The starting design was a 115-residue nanobody (VHH) set against a FAS1-like dehydratase domain-containing protein from Actinomycetes. All structures and binding effects described here come from computation, and none was measured.

Target: MSTDNADDHVVVVTGDPVTVTSEVVARFAESVGAPSGQAPATLAAALTAPVQRAVMEHPDLRIDLSRTLHTAQSSVHHRPIVVGDVLTATATVTGVRSARGGRMIGFDTVLRDPSGTAVQTLSSALLTAEVEG

Starting nanobody: QVQLQESGGGLVQAGGSLRLSCAVSGITFSKATMYWYRQAPGKQRELVAIISGLGATQYADSAKGRFTISRDNTKNTVYLQMDNLKPEDTAVYYCNALRGTGDYWGQGTQVTVSS

The predicted pose of the binder on its target:
Amino acid sequence: MSTDNADDHVVVVTGDPVTVTSEVVARFAESVGAPSGQAPATLAAALTAPVQRAVMEHPDLRIDLSRTLHTAQSSVHHRPIVVGDVLTATATVTGVRSARGGRMIGFDTVLRDPSGTAVQTLSSALLTAEVEG
Amino acid sequence: QVQLQESGGGLVQAGGSLRLSCAVSGITFSKATMYWYRQAPGKQRELVAIISGLGATQYADSAKGRFTISRDNTKNTVYLQMDNLKPEDTAVYYCNALRGTGDYWGQGTQVTVSS
């Protein structure tokens, strides 16, 4: 069933644009032990973390993070992240279902350049407890 | 094969309305997040509106209060209702879907708003 923004469980969050500088790439590569001059495969996770946190903390989803497990995460690399990229992350909730005494919540986070070209998609699934303590 | 086909563009006077449609095939439409982008001549493509599979919407500042994105999962179609159109809304409007490994774009439909 498709619904508008009136439903409490439907969430879209877009972050501020982030410029990928050579300094950012070098600092992140050093911290994870990657070859100098290359964007590490995990850089997208760092770039998307603020919007993913905003989804998980969104009041309409009513997620208690202390009672939540990541059950799945995957990624699609549409193209490499390169120095000079200006990337914006958008996270969307893709599904909310009752499951195993809780709710399973899926959301996708997409990094796009200014022209709208997708750079990377992170797909995440959470299981959050509904059991009252 | 995935196909996105926009329709509903045309010439309209300022203050008028248009409804764009984008028919989608070859993907599980009900799970896809759908986007409308637009591109004016000589300008970079820009986001207009987003609708998730569950119906969550977000709008660019230029579209808020004037445009409404919606979807009909039984017809595999996303819509953009555009009201109170202005000459600066003149652009080619593109439907976009991101699903699995694919970033899929339609061919675009021209909207021209005369003053």

Numbering runs sequentially along each chain rather than following an antibody scheme. The nanobody lay across several target strands and a neighbouring loop. Its CDR2 covered target V10 to T14 and T92 to G95, while T33 in CDR1 hydrogen-bonded to target T92. Three binder residues surrounded target R112: Y35 packed against it, N96 hydrogen-bonded to it and D103 formed a salt bridge. Binder framework residues Y37, Q44, R45 and W105 met the target loop from P114 to G116.

### Candidate 1: L54Y/T57Q

For the L54Y/T57Q variant, predicted binding deteriorated sharply. In the binder's CDR2, L54 had rested on target V93, T94 and G95, while T57 only grazed target V12. The variant could not be placed reliably. Tyrosine may have been too bulky for the leucine's spot, though the two swaps cannot be separated.

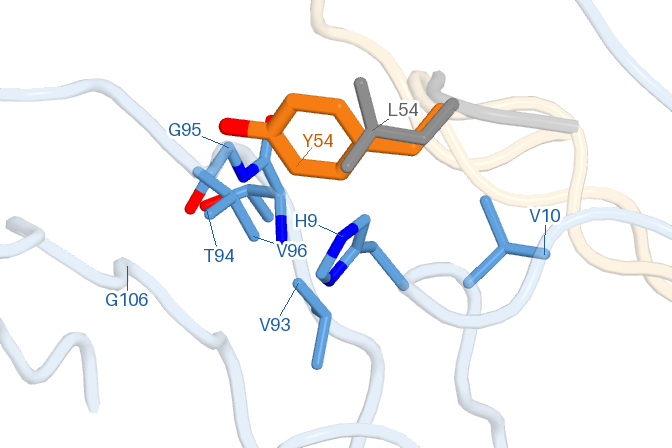
L54Y near target V93, T94 and G95, with the variant laid onto the earlier pose; in close-ups the old side chain is gray, the new one orange and target residues blue. Throughout, dashed lines are the polar contacts of just the one model drawn; some don't hold up in repeat predictions, and the text doesn't count them.

### Candidate 2: L98P

As far as computed binding went, L98P was highly detrimental. This CDR3 leucine had packed against target V110 and A118, and with proline no credible complex emerged. Proline restricts the backbone and lacks an amide hydrogen, so it may have distorted the base of the loop.

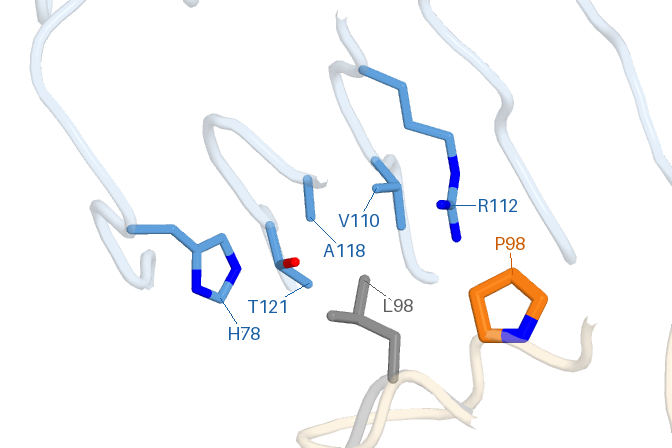
L98P beside target V110, R112 and A118.

### Candidate 3: A56G/G100R

A56G/G100R appeared beneficial to modelled binding and became the current lead. In CDR3, G100 had only brushed target V76, whereas arginine packed against it and hydrogen-bonded to target S74 and S123. Its long side chain is well suited to reaching such hydroxyls.

In CDR2, glycine gave up most of alanine's packing on target V10 to V12, but binder Q58 gained a hydrogen bond to the V12 backbone. The binder also lost the T33 bond to target T92 and the T101 contact with V76. Either swap could have supplied the gain.

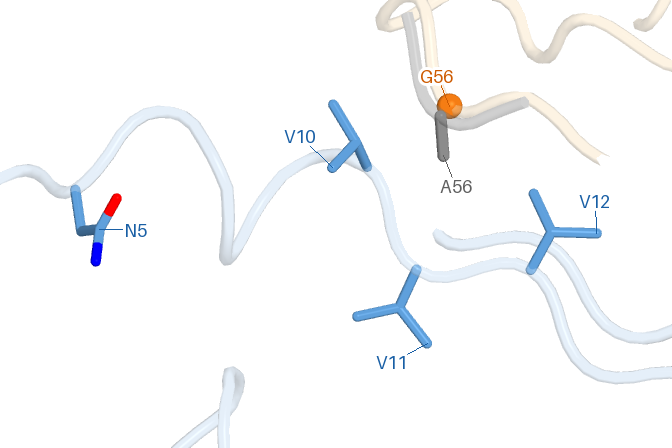
A56G next to target V10, V11 and V12.

### Candidate 4: Y35W

With Y35W, predicted binding improved greatly, and the swap joined the lead. The CDR1 tyrosine had packed only on target R112, while tryptophan covered T90 as well. Its broader ring probably made a better platform for the arginine while filling adjacent space. Binder Y37 picked up target S115 and L98 picked up R112, although Q44 lost target P114 and L54 lost G95.

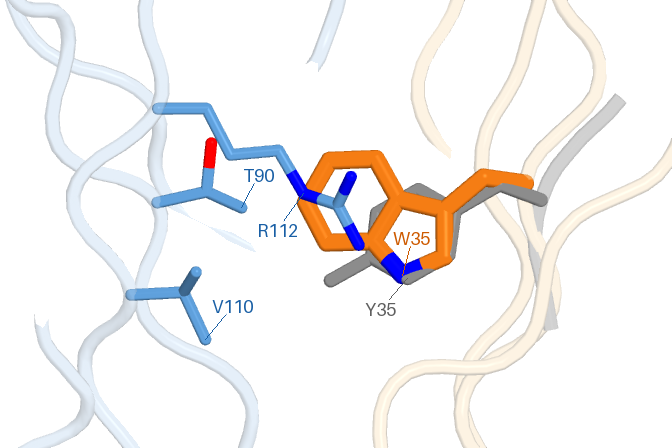
Y35W with target T90, V110 and R112.

### Candidate 5: L98I

In terms of expected binding, L98I was neutral, so the lead kept its leucine. Isoleucine retained the packing on target H78, V110 and A118 but missed R112, and binder T33 regained its bond to target T92. The exact shape of this aliphatic side chain seemed to matter little.

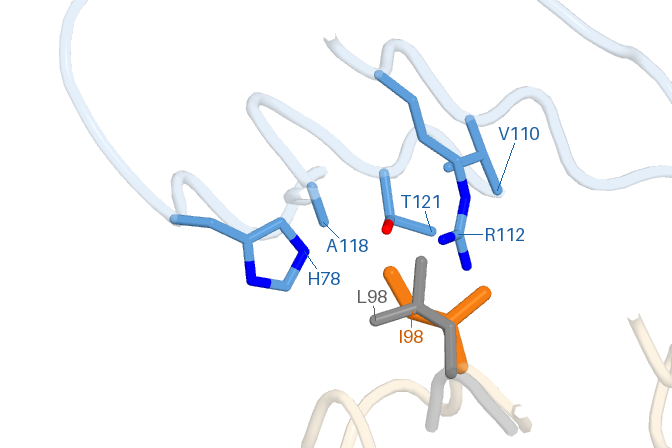
L98I among target H78, V110, R112 and A118.

### Candidate 6: S52G/G56M

S52G/G56M appeared very damaging to predicted binding. Binder S52 had sat against target T92, and G56 had lain lightly over target V10 and V12. No dependable pose was found for the pair. Removing the serine could have loosened CDR2, and methionine may have needed more room than the target strand allowed.

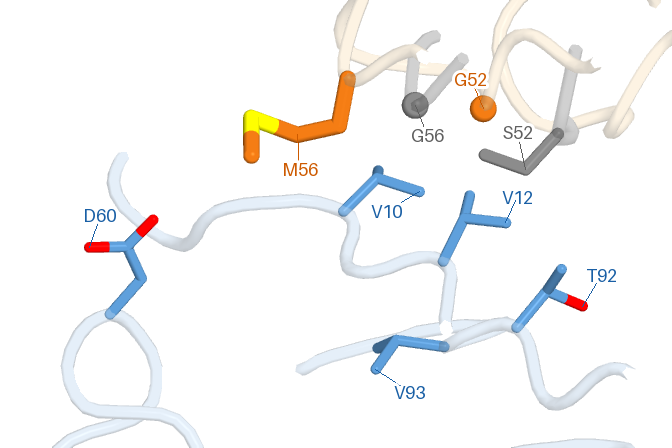
G56M and S52G near target V10, V12 and T92.

### Candidate 7: L54T/T57I

For L54T/T57I, modelled binding stayed about the same, and neither swap was kept. Binder L54 had been packing on target H9, V93 and T94. Threonine held on to T94 and hydrogen-bonded to the backbones of the other two, suggesting that a small polar residue could trade packing for hydrogen bonds here. Binder I57, like the threonine before it, hardly reached target V12.

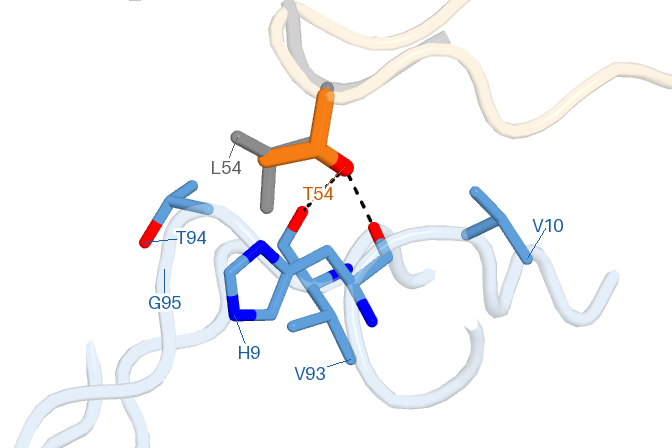
L54T beside target H9, V93 and T94.

### Candidate 8: Q58Y/N96W

As for predicted binding, Q58Y/N96W was severely detrimental. Binder Q58 in CDR2 had hydrogen-bonded to target T14 and the V12 backbone, and N96 in CDR3 to target R112. With aromatics at both sites, the model could not settle on a pose. Lost amide bonds and added bulk were both plausible causes.

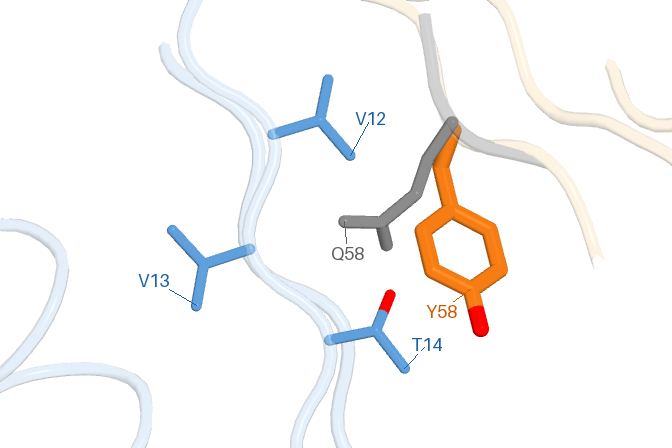
Q58Y by target V12, V13 and T14, with the variant laid onto the earlier pose.

### Candidate 9: G56V

G56V looked strongly detrimental to computed binding. Glycine had only skimmed target V10 and V12, yet valine left no trustworthy complex. A hydrophobic residue might seem a natural partner for two valines, but this single swap suggested that the gap, or the CDR2 turn itself, could not accept a branched side chain. The original alanine had been accommodated.

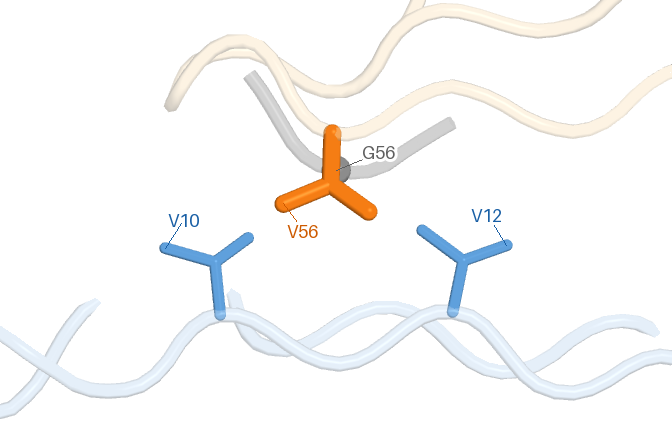
G56V facing target V10 and V12.

### Candidate 10: W35Y/T57D

For the W35Y/T57D variant, expected binding fell steeply. Back as tyrosine, binder position 35 kept target R112 but lost T90. The contacts of binder Y37 with target S115 and L98 with R112 disappeared too, while D57 only brushed target V10 and V12. This largely mirrored candidate 4, pointing to the missing tryptophan, although the aspartate may have contributed.

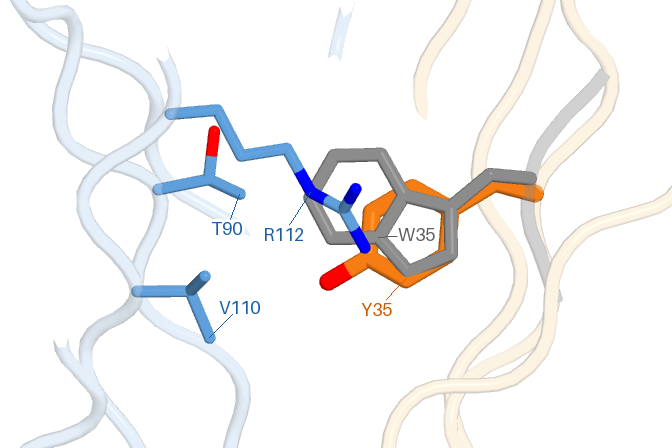
W35Y with target T90, V110 and R112.

### Candidate 11: L54K/N96I

Where predicted binding was concerned, L54K/N96I was very harmful. It put a charge where binder L54 had packed on target H9, V93 and T94, and removed the amide that bonded N96 to target R112. No convincing pose remained, so the blame could not be assigned to either swap.

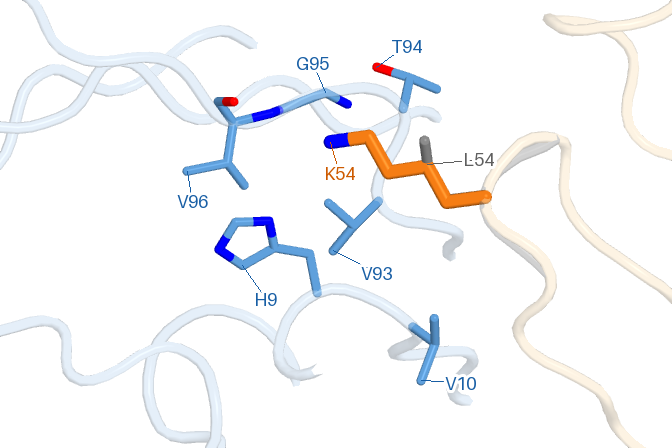
L54K near target H9, V93 and T94, with the variant laid onto the earlier pose.

### Candidate 12: G55S/L98N

G55S/L98N appeared to benefit computed binding, and both swaps entered the current lead. Binder N98 kept leucine's contact with target V110, gave up H78, R112 and A118, and added a hydrogen bond to T121. An amide plausibly suited this spot, where a hydroxyl borders a hydrophobic patch.

In CDR2, G55 had grazed target V10, and serine made no lasting contact. Binder T33 now both bonded to and packed on target T92, and W35 reached V110, while R100 lost V76. The new contacts made N98 the likelier contributor, but an effect of serine on loop shape remained possible.

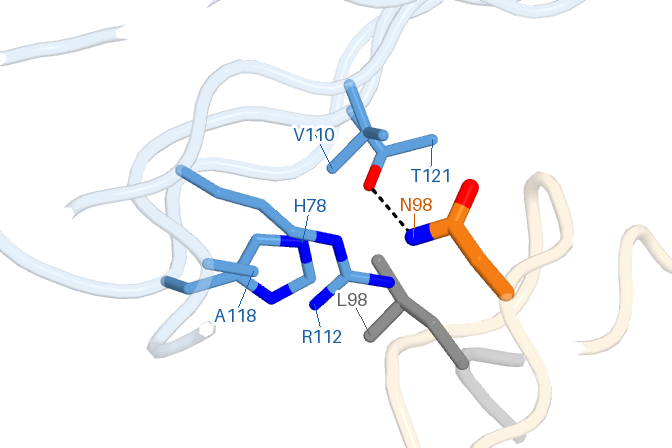
L98N among target H78, V110, A118 and T121.

### Candidate 13: L54F/D103T

With L54F/D103T, predicted binding deteriorated badly. Binder L54 had packed on target V93 to G95, whereas phenylalanine made only glancing contacts in that area. In CDR3, threonine kept the contact with target A118 but could not replace aspartate's salt bridge to R112. Two separate anchors thus seemed to weaken at once.

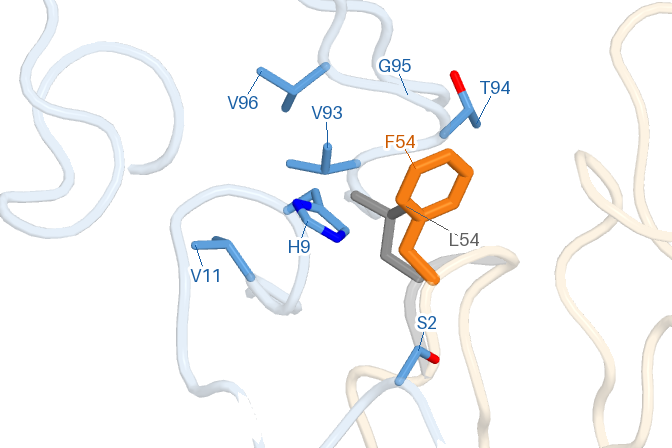
L54F near target H9, T94, G95 and V96.

### Candidate 14: N98Y/R99Q

As far as modelled binding went, N98Y/R99Q was a major setback. Binder Y98 kept asparagine's contacts with target V110 and T121 and added a hydrogen bond to H78. Next door, glutamine lost the salt bridge from binder R99 to target D108 and found no steady partner. Binder T33 also let go of target T92, and Y37 of S115. With gains and losses mixed, the contacts did not readily explain so large a drop.

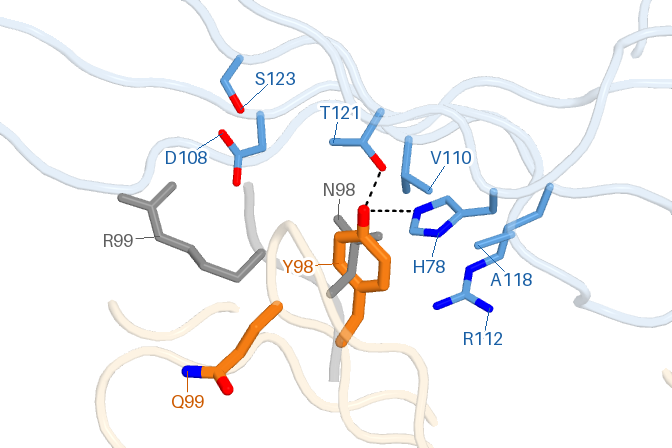
N98Y and R99Q near target H78, D108, V110 and T121.

### Candidate 15: Q58T/D103Y

Q58T/D103Y appeared highly detrimental to predicted binding. The nanobody adopted a different pose, with binder T58 bonding to the backbone of target E57 and binder Y103 lying on target T14 and G15. Gone were the Q58 bonds to target V12 and T14 and the D103 salt bridge to R112. These polar pairings had probably helped hold the original orientation.

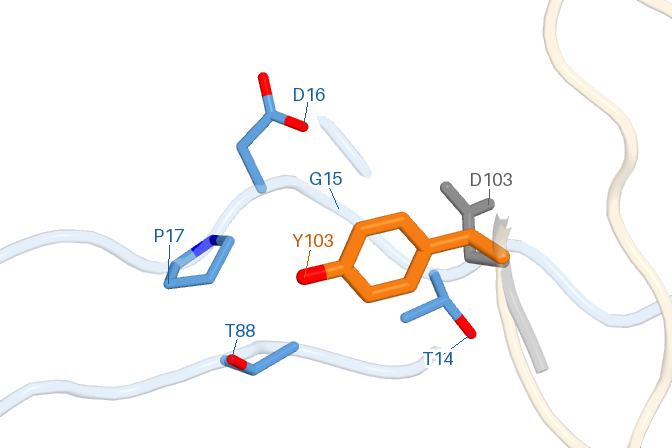
D103Y near target T14 and G15, with the old binder laid onto the new pose.

### Candidate 16: S52I/T57E

For S52I/T57E, computed binding worsened greatly. Binder I52 touched target V12 in addition to serine's partner T92, and E57 lost even the faint contact that threonine had with V12. Meanwhile binder T33 stopped packing on target T92, and L54 came off V93 and T94. The larger isoleucine may have propped its neighbours away from the strand, though the added negative charge could also have hurt.

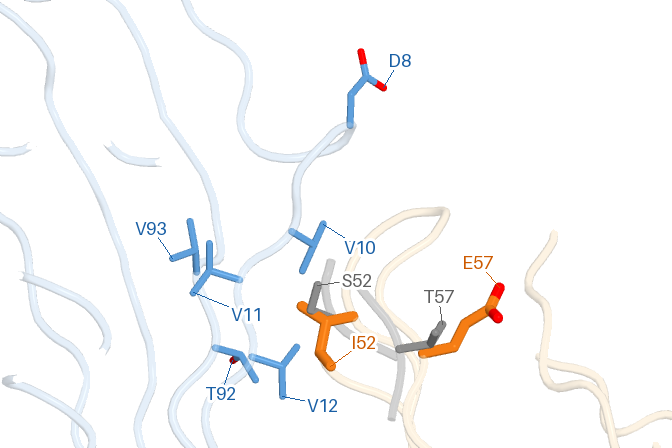
S52I and T57E near target V12, T92 and V93.

### Candidate 17: R99Y

In terms of predicted binding, R99Y was neutral and was not carried forward. Tyrosine scarcely met target D108, so the salt bridge vanished, as did the bond from binder N98 to target T121. In exchange, the binder's R100 backbone bonded to D108, and T101 packed on target S74 and S75. CDR3 could apparently compensate for the missing bridge, so its loss alone was a doubtful explanation for candidate 14.

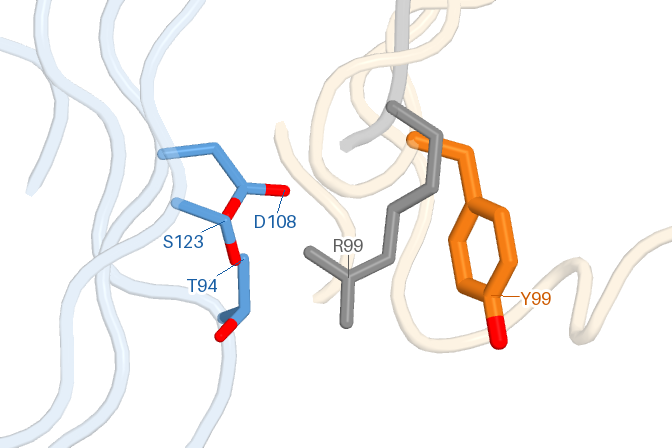
R99Y beside target D108.

### Candidate 18: S52R/T57S

S52R/T57S appeared severely detrimental to modelled binding and gave no reliable pose. Binder T57 had had little contact with target V12 to lose, so suspicion fell on the long, charged arginine in the spot where serine had fitted against target T92. That swap was not tested alone.

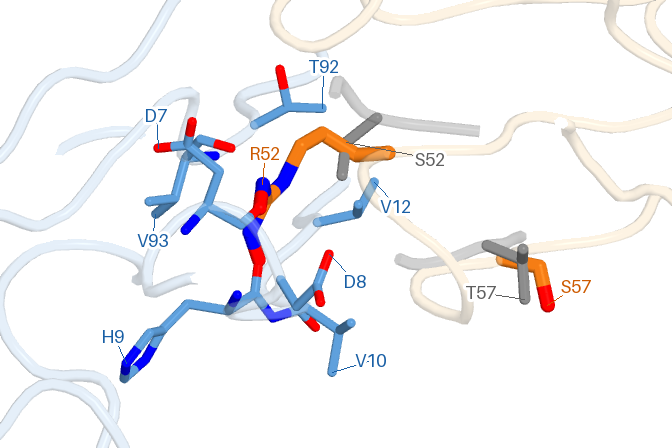
S52R and T57S near target V10, V12 and T92.

### The overall best design

Candidate 12 was the best design, carrying Y35W/G55S/A56G/L98N/G100R. Its predicted binding was far better than that of the start, and its interface was modelled with confidence.

Final nanobody: QVQLQESGGGLVQAGGSLRLSCAVSGITFSKATMWWYRQAPGKQRELVAIISGLSGTQYADSAKGRFTISRDNTKNTVYLQMDNLKPEDTAVYYCNANRRTGDYWGQGTQVTVSS

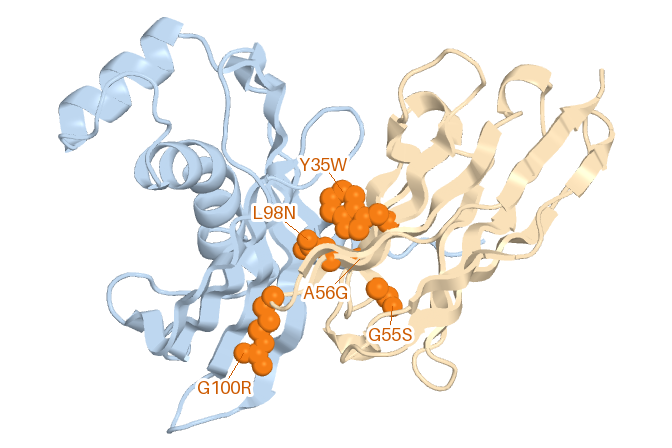
The whole final complex, with the target pale blue, the binder pale orange and side chains that differ from the start as orange spheres.

### What this target wants

The predictions favored a broad aromatic at binder position 35, where tryptophan covered target T90, V110 and R112 and gave the clearest single gain. Around R112 they favored keeping the binder's N96 amide and D103 acid, and at target V12 and T14 its Q58 amide. Every candidate that replaced one of those three fared much worse, though always with a second swap present. Binder T33 on target T92, and framework Y37, Q44, R45 and W105 on the S115 and G116 loop, supplied further contacts.

In the binder's CDR2, the models preferred compact residues: serine at 52, glycine at 56, and leucine or threonine at 54. Valine at 56 was harmful by itself. Larger residues at 52, and aromatics or lysine at 54, appeared only in poorly performing pairs.

CDR3 looked more forgiving. Binder position 98 accepted leucine, isoleucine or asparagine, the last reaching target T121, and position 99 accepted arginine or tyrosine. R100 arrived in an improving pair but was not among the final design's main contacts. Overall, the predictions favored keeping the polar anchors and avoiding both proline at 98 and extra bulk in CDR2.